# Shaping a nanobody against a FeoA-like protein

The starting design is a 122-residue nanobody that lays a loop along a strand of its target, a ferrous iron transporter FeoA-like domain-containing protein from Sphingomonadales.

Starting design: QLQLVESGGGLVQAGGSLRLSCTASGFTDFMGWFRQGPGKEREFVASISRDGGSTYYADSVKGRFTISRDNAKNTLYLQMNSLKSEDTAVYYCATLEDVIGVINNAEGYAYWGKGTRVTVSS

Target: MTLDLLPIDQRARIVAVDWNALVPEEARRLRALGLEEGATVSVSHRGVAGGRDPIAIAIGRMTIAVRRAHAIAMEVSPL

Structure prediction before any mutation:
């Protein structure tokens, strides 16, 4: 499943990222923040579909806001 | 260009309350409050999602501070109760502009207000 569909507060592992679907600079920022294959993440907030609200991802001690398109690029496996 | 203006700071006795406001001149995503005390680095206080559905607090303010927003007025609020001398700081309003940002760290925020001073006397 993609990260944008992960239930709120469900822990998951990123198993693949479609880096080619992302703007190169944004891909670099996501990778630098640790949002890459092998990371353990959860979703703490998600706006309504079609809204402009970001998705908030918890990773380690950080909470990271990303757009839905970034989360769609991330395949996750629930833990 | 986006402007953020804080207000509501002042002098208050320990145990007292203040309500800070921040008015944005345009669209804002996640918004947050940060503070910088004398001789300290700027630290995270609280943040809130655009729709108000998720709030995040630093441990030092949990249970005492409440973040809220009124998107019709483009205004962010911080209700500060049970104030302590260690809450003395310049309080900054901030917002993400970028599509990717850490919401509980100052580096994640692109736009900042000039701050409003809060002094808590014992």
């Amino acid at each position: 499943m993609t990260l944008d569909l992960l239930p709120i507060d469900q822990r998951a592992r990123i198993v693949a990222v479609d880096w080619n679907a992302l703007v190169p600079e944004e891909a670099r920022r996501l990778r630098a923040l640790g949002l890459e294959e092998g990371a353990t993440v959860s979703v703490s907030h998600r706006g309504v579909a079609g809204g402009r609200d970001p998705i908030a991802i918890a990773i380690g001690r950080m909470t990271i806001a990303v757009r839905r398109a970034h989360a769609i690029a991330m395949e996750v496996s629930p833990l | 260009q986006l402007q953020l203006v804080e207000s509501g700071g002042g002098l208050v006795q320990a145990g007292g309350s203040l309500r800070l406001s921040c008015t944005a001149s345009g669209f804002t995503d996640f918004m947050g409050w940060f503070r910088q005390g004398p001789g300290k680095e700027r630290e995270f206080v609280a943040s809130i999602s655009r729709d108000g559905g998720s709030t995040y607090y630093a441990d030092s303010v949990k249970g005492r501070f409440t973040i809220s927003r009124d998107n019709a007025k483009n205004t962010l609020y911080l209700q500060m109760n049970s104030l302590k001398s260690e809450d003395t700081a310049v309080y900054y309003c901030a917002t993400l502009e970028d599509v990717i940002g850490v919401i509980n760290n100052a580096e994640g925020y692109a736009y900042w207000g000039k701050g409003t001073r809060v002094t808590v006397s014992s």

Numbering runs sequentially along each chain, without an antibody scheme. Binder G101 and I103 pair backbones with target A65 and T63, while binder I100 nestles among helical residues. A second binder stretch, S49 to Y56, meets target S44, H45 and D53. All structures and binding effects here are computed, and none has been tested experimentally.

Each candidate is compared with the incumbent, the best design so far.

## F30V

Q: Binder F30 rests on target P54 and A65. Would F30V give a firmer hold?

A: No, the predicted hold is weaker. No reliable pose emerges, though valine may simply be too short for this patch.

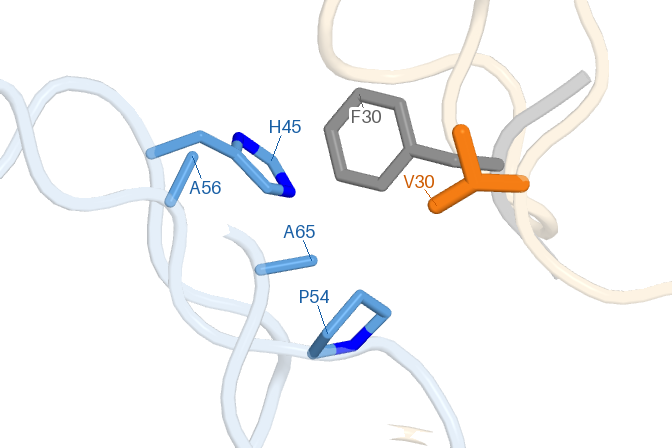
F30V, with the old side chain gray, the new one orange, and target H45, P54, A56 and A65 blue. These views use one predicted model apiece and draw its polar contacts as dashes; some don't hold up in repeat predictions, and the text doesn't count them.

## R50Y+G101A

Q: Binder R50 and G101 make backbone hydrogen bonds to target D53 and A65, respectively. Suppose we introduce R50Y+G101A: what happens to binding?

A: Predicted binding rises greatly, and this becomes the incumbent. Both bonds persist, binder F30 shifts from target A65 to H45, and binder S54 gains a bond to target S44's backbone. Alanine may stiffen the loop, or tyrosine may fit better, but neither change can be credited alone.

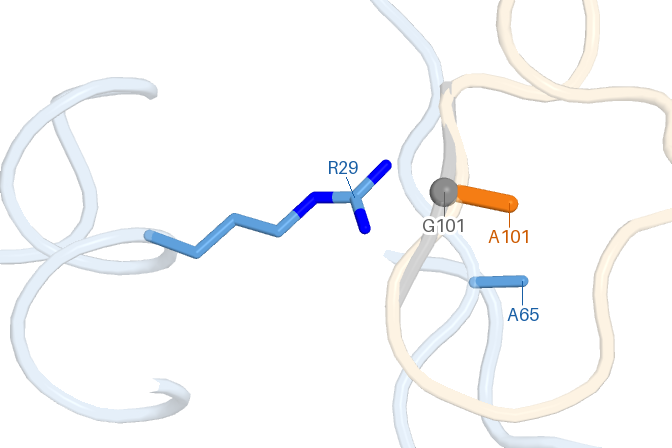
G101A beside target R29 and A65.

## V99P

Q: Binder V99 leans on target E26. What is the call on V99P: keep, cut, or indifferent?

A: Cut; modelled binding worsens. Proline only grazes target E26, A65, V66, R67 and H70, apparently giving up a contact without securing another in this model.

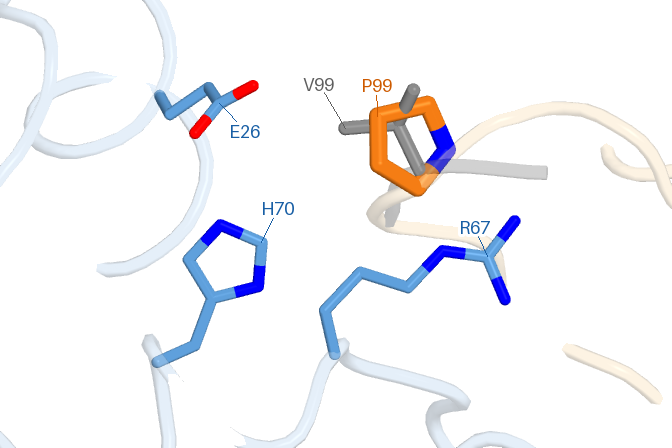
V99P near target E26, R67 and H70.

## F30H+A101Y

Q: Binder F30 touches target H45 and P54, and binder A101 pairs with target A65. Would F30H+A101Y grip more tightly?

A: No, the computed grip is far weaker, with no dependable pose. Tyrosine might crowd the paired backbones, but histidine's polarity could also contribute.

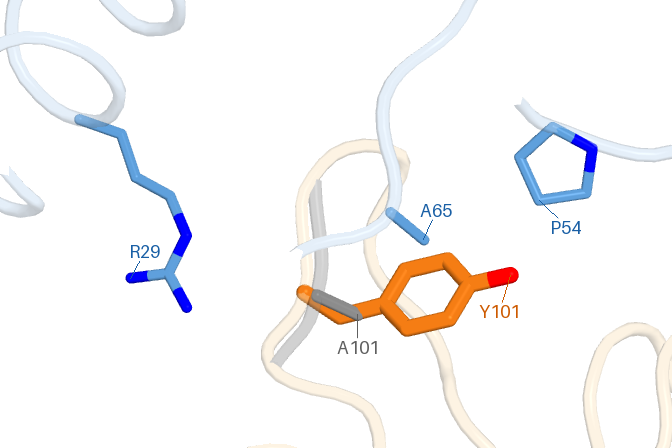
A101Y with target R29, P54 and A65.

## S54G

Q: Binder S54 hydrogen-bonds to target H45 and the backbone of target S44. What happens if we introduce S54G?

A: Predicted binding increases, giving a new incumbent. Glycine makes a backbone bond to target H45, which also gains a hydrogen bond from binder D51 and loses contact with binder F30. Removing the side chain may let the turn settle around the histidine.

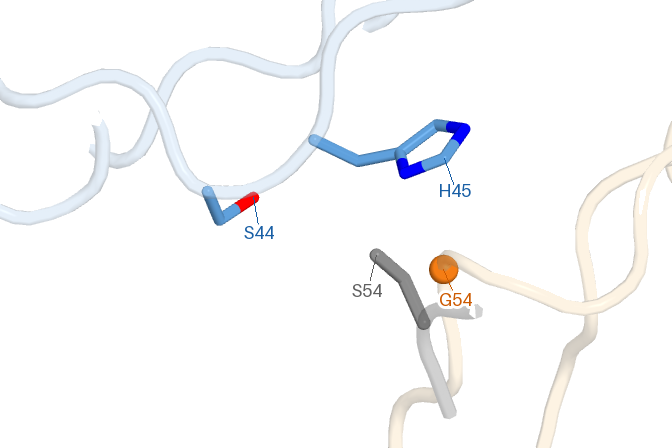
S54G beside target S44 and H45.

## V102Y

Q: Binder V102 sits against target M62. Is V102Y one to keep, cut, or shrug at?

A: Cut; expected binding declines. Tyrosine reaches target L33, M62 and I64, and neighbouring binder residues gain contacts too, so the contacts do not explain the decline.

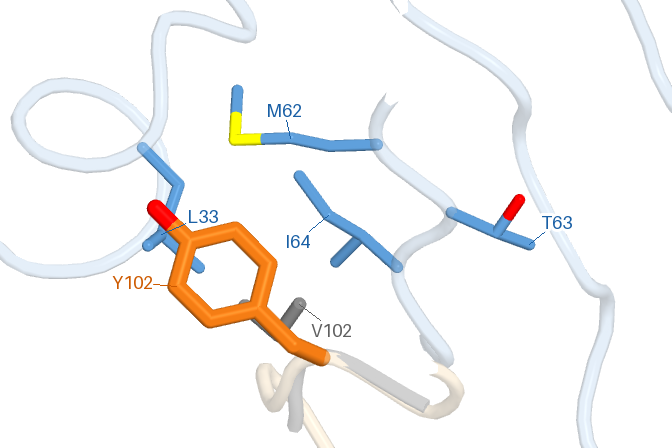
V102Y among target L33, M62, T63 and I64.

## L96F+V99A

Q: Binder L96 skims target A65, while binder V99 contacts target E26. Would L96F+V99A hold more firmly?

A: No, less firmly, by prediction. Phenylalanine settles against target A65, but alanine makes only glancing contacts. The loss at 99 may outweigh the gain at 96, though neither is tested alone.

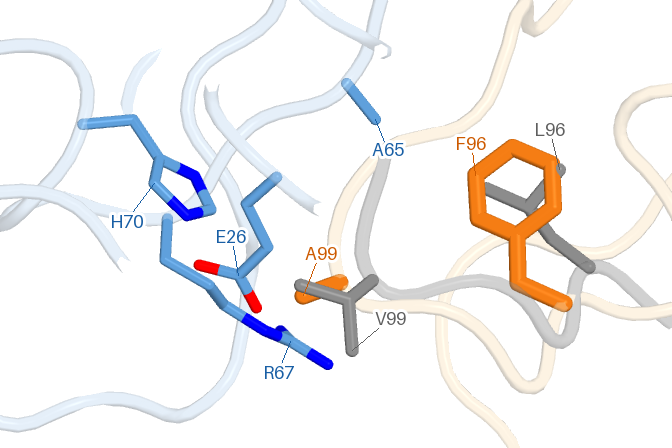
L96F+V99A with target E26, A65, R67 and H70.

## F27Y

Q: Binder F27 lies against target R52. What does F27Y do to binding?

A: Modelled binding stays about level, and the incumbent stands. The ring still meets target R52, suggesting that the added hydroxyl contributes little.

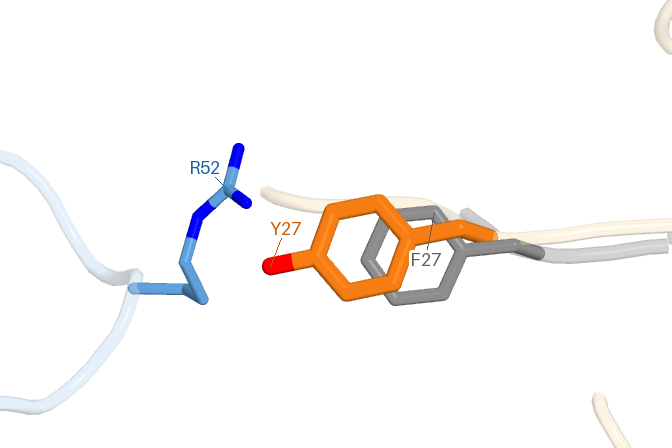
F27Y beside target R52.

## I103W

Q: Binder I103 pairs backbones with target T63 and rests against T63 and A65. Your call on I103W?

A: Cut; predicted binding worsens sharply, and no convincing pose is found. The bulky indole may leave the backbones too little room to pair.

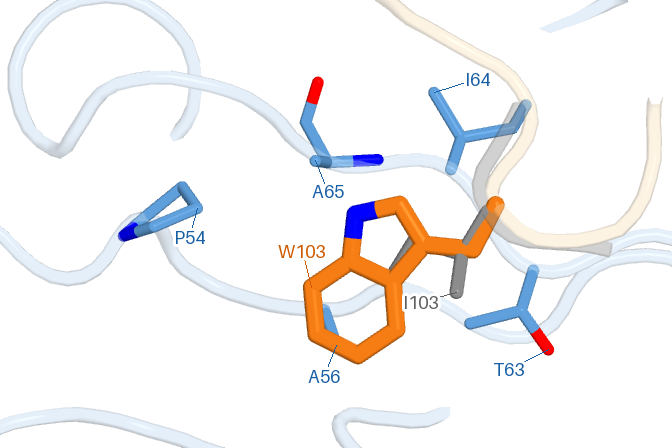
I103W with target P54, A56, T63, I64 and A65.

## D51R+V99F

Q: Binder D51 hydrogen-bonds to target H45 and D53, despite sharing the latter's charge, and binder V99 touches target E26. Would D51R+V99F tighten the hold?

A: No, the computed hold is much weaker. Arginine removes the like-charge pairing but loses the bond to target H45, while phenylalanine meets target R67 instead of E26. Either change could be responsible.

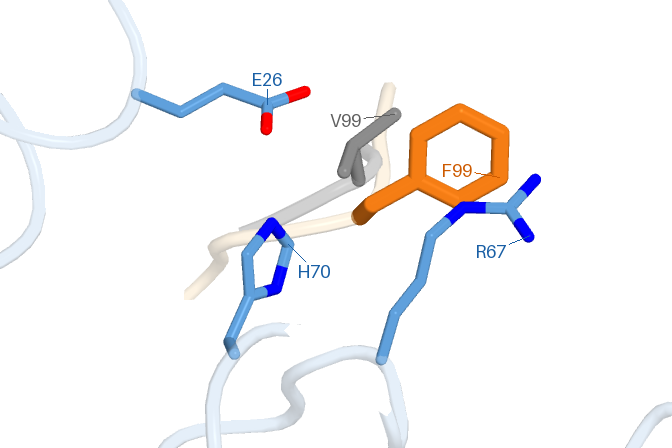
V99F near target E26, R67 and H70.

## Y50E

Q: Binder Y50 now lies along target R52 and makes a backbone bond to target D53. What follows from Y50E?

A: Predicted binding decreases. Glutamate finds no lasting contact, perhaps because it lacks the ring's broad surface and is repelled by target D53.

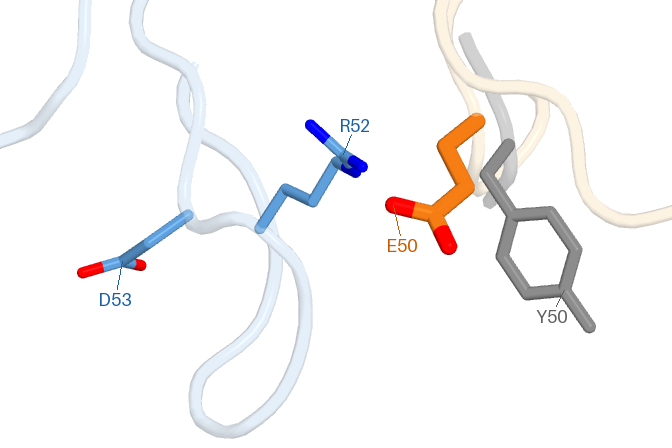
Y50E beside target R52 and D53.

## D51L

Q: Binder D51 bonds to target H45 and sits near the negative target D53. Keep, cut, or indifferent on D51L?

A: Cut; modelled binding falls steeply. Leucine presses against target D53, but the bond to target H45 disappears, as does binder Y56's packing against target S44. Despite new contacts elsewhere, the histidine bond seems worth more than relief from charge repulsion.

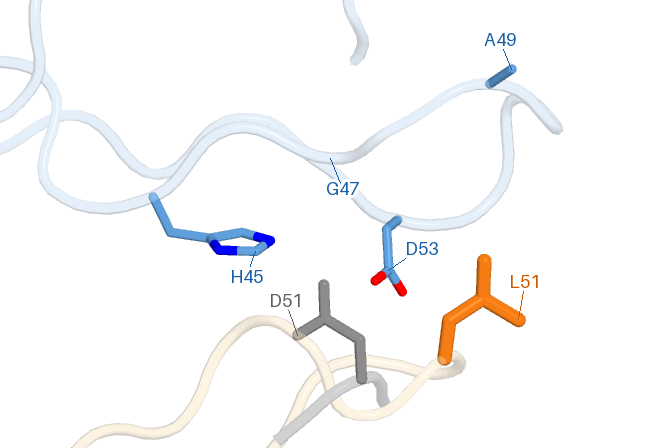
D51L with target H45, G47, A49 and D53.

## V99P with G54 present

Q: Binder V99 still rests on target E26. Would V99P make the present incumbent hold more firmly?

A: Yes, far more firmly in the prediction, and this becomes the incumbent. Proline now nests against target P54, A65, V66 and R67, and binder D29 gains contact with target R52. Its rigid ring plausibly helps when fully seated. Only S54G separates this candidate from the earlier V99P, so the reversal may reflect coupling between loops or variability in the modelling.

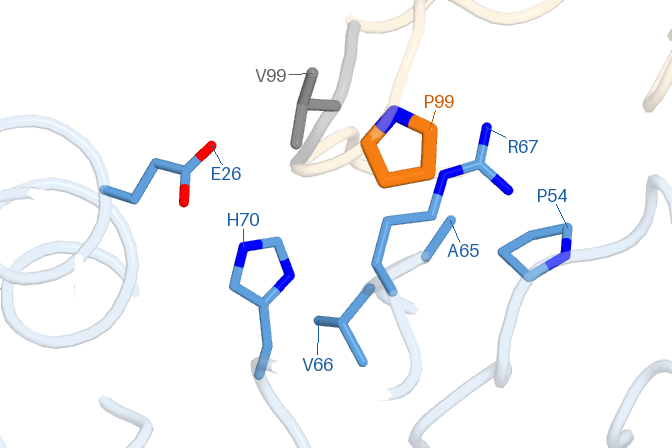
V99P among target E26, P54, A65, V66, R67 and H70.

## I100W

Q: Binder I100 fits among target E26, R29, L30 and H70, with a backbone bond to that arginine. What happens with I100W?

A: Expected binding drops sharply, and the binder cannot be placed reliably. The recess probably cannot accommodate tryptophan.

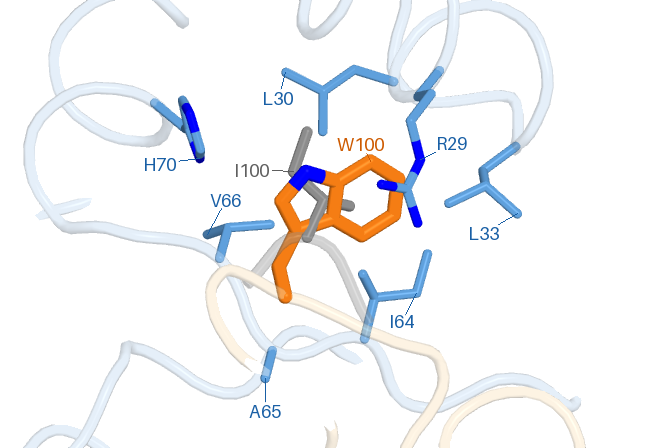
I100W with target R29, L30, L33, V66 and H70.

## D29N+Y50M

Q: Binder D29 forms a salt bridge with target R52, which binder Y50 also touches. What is the call on D29N+Y50M?

A: Cut; predicted binding is far worse. Asparagine loses the bridge and moves to target P54, while methionine contacts target R52 and D53. The lost charge, the lost ring or both may matter.

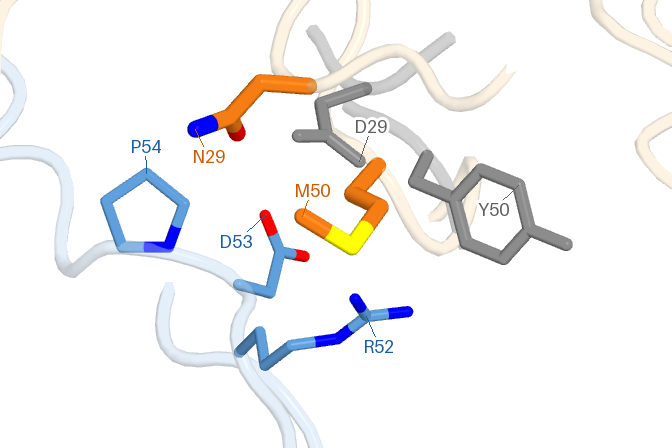
D29N+Y50M near target R52, D53 and P54.

## S49N

Q: Binder S49 only brushes target H45 and D53. Would S49N strengthen the grip?

A: No, the modelled grip weakens greatly. Asparagine contacts both and hydrogen-bonds to the histidine, but binder D29 and Y50 lose their hold on target R52. The larger side chain may displace its neighbours.

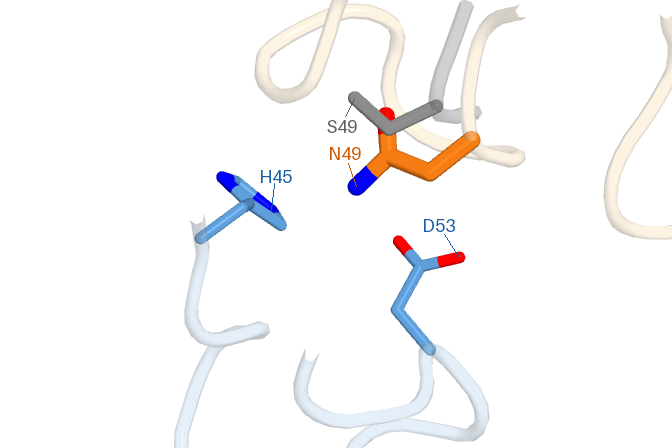
S49N beside target H45 and D53.

## P99Q

Q: Binder P99 sits against target P54, A65, V66 and R67. Suppose we introduce P99Q: how does binding respond?

A: Computed binding decreases. Glutamine makes only faint contacts, although binder D98 gains a backbone bond to target R67. A flexible polar chain seems a poor substitute for the seated ring.

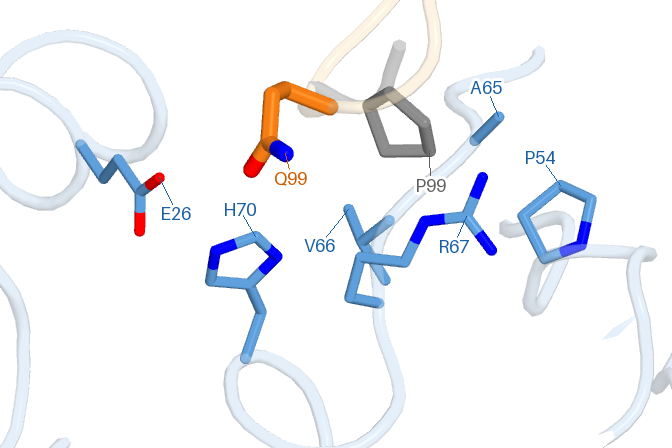
P99Q among target E26, P54, A65, V66, R67 and H70.

## D29E

Q: Binder D29 pairs its charge with target R52. Keep, cut, or indifferent on D29E?

A: Indifferent; predicted binding is roughly flat, so the incumbent stays. Glutamate still touches target R52 but bridges to target R67, apparently an even trade.

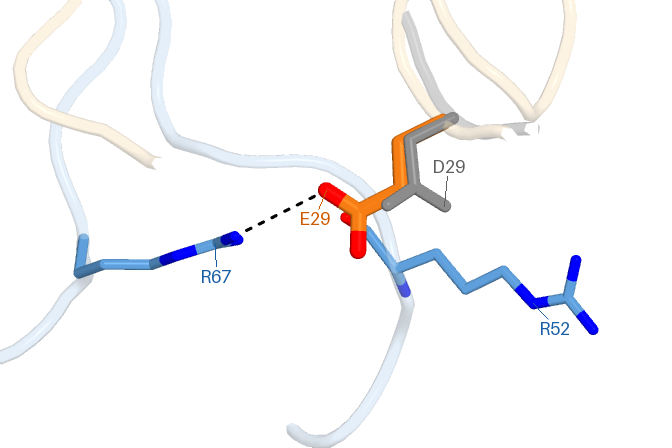
D29E with target R52 and R67.

## D29R+F30M

Q: Binder D29 bridges to target R52, and binder F30 rests on target P54. Would D29R+F30M hold more firmly?

A: No, the expected hold is about the same, and the incumbent remains. Methionine preserves the contact with target P54, while arginine loses the bridge and approaches the positive target R67. A new backbone bond between binder P99 and target R67 may offset this and other lost contacts.

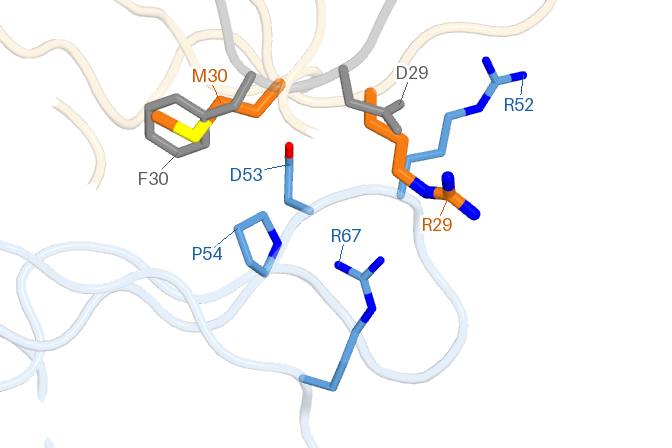
D29R+F30M near target R52, D53, P54 and R67.

## What this target wants

The best design carries R50Y+S54G+V99P+G101A. Its interface is modelled with confidence, and it is predicted to bind far better than the start.

Final design: QLQLVESGGGLVQAGGSLRLSCTASGFTDFMGWFRQGPGKEREFVASISYDGGGTYYADSVKGRFTISRDNAKNTLYLQMNSLKSEDTAVYYCATLEDPIAVINNAEGYAYWGKGTRVTVSS

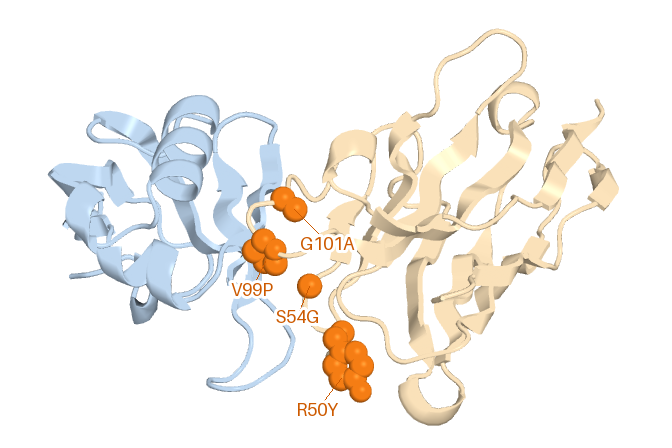
The final complex, with the target pale blue, the binder pale orange, and side chains that differ from the start as orange spheres.

The predictions favor a binder loop that pairs backbones with target T63 and A65, using compact, nonpolar side chains: a seated proline at 99, isoleucine at 100 and 103, alanine at 101 and valine at 102. Every candidate with an aromatic residue in this stretch fares worse, although some carry a second change.

Around target H45, R52 and D53, they favor a small serine at binder 49, tyrosine at 50, a hydrogen-bonding aspartate at 51 and glycine at 54. Binder 30 appears to need a sizeable hydrophobic side chain against target P54, while 27 accepts phenylalanine or tyrosine and 29 accepts either acid.

The models argue against enlarging binder 49, placing an acid at 50, or sacrificing the bond from binder D51 to target H45 just to remove a like-charge pair. Extra contacts alone are no assurance of better predicted binding.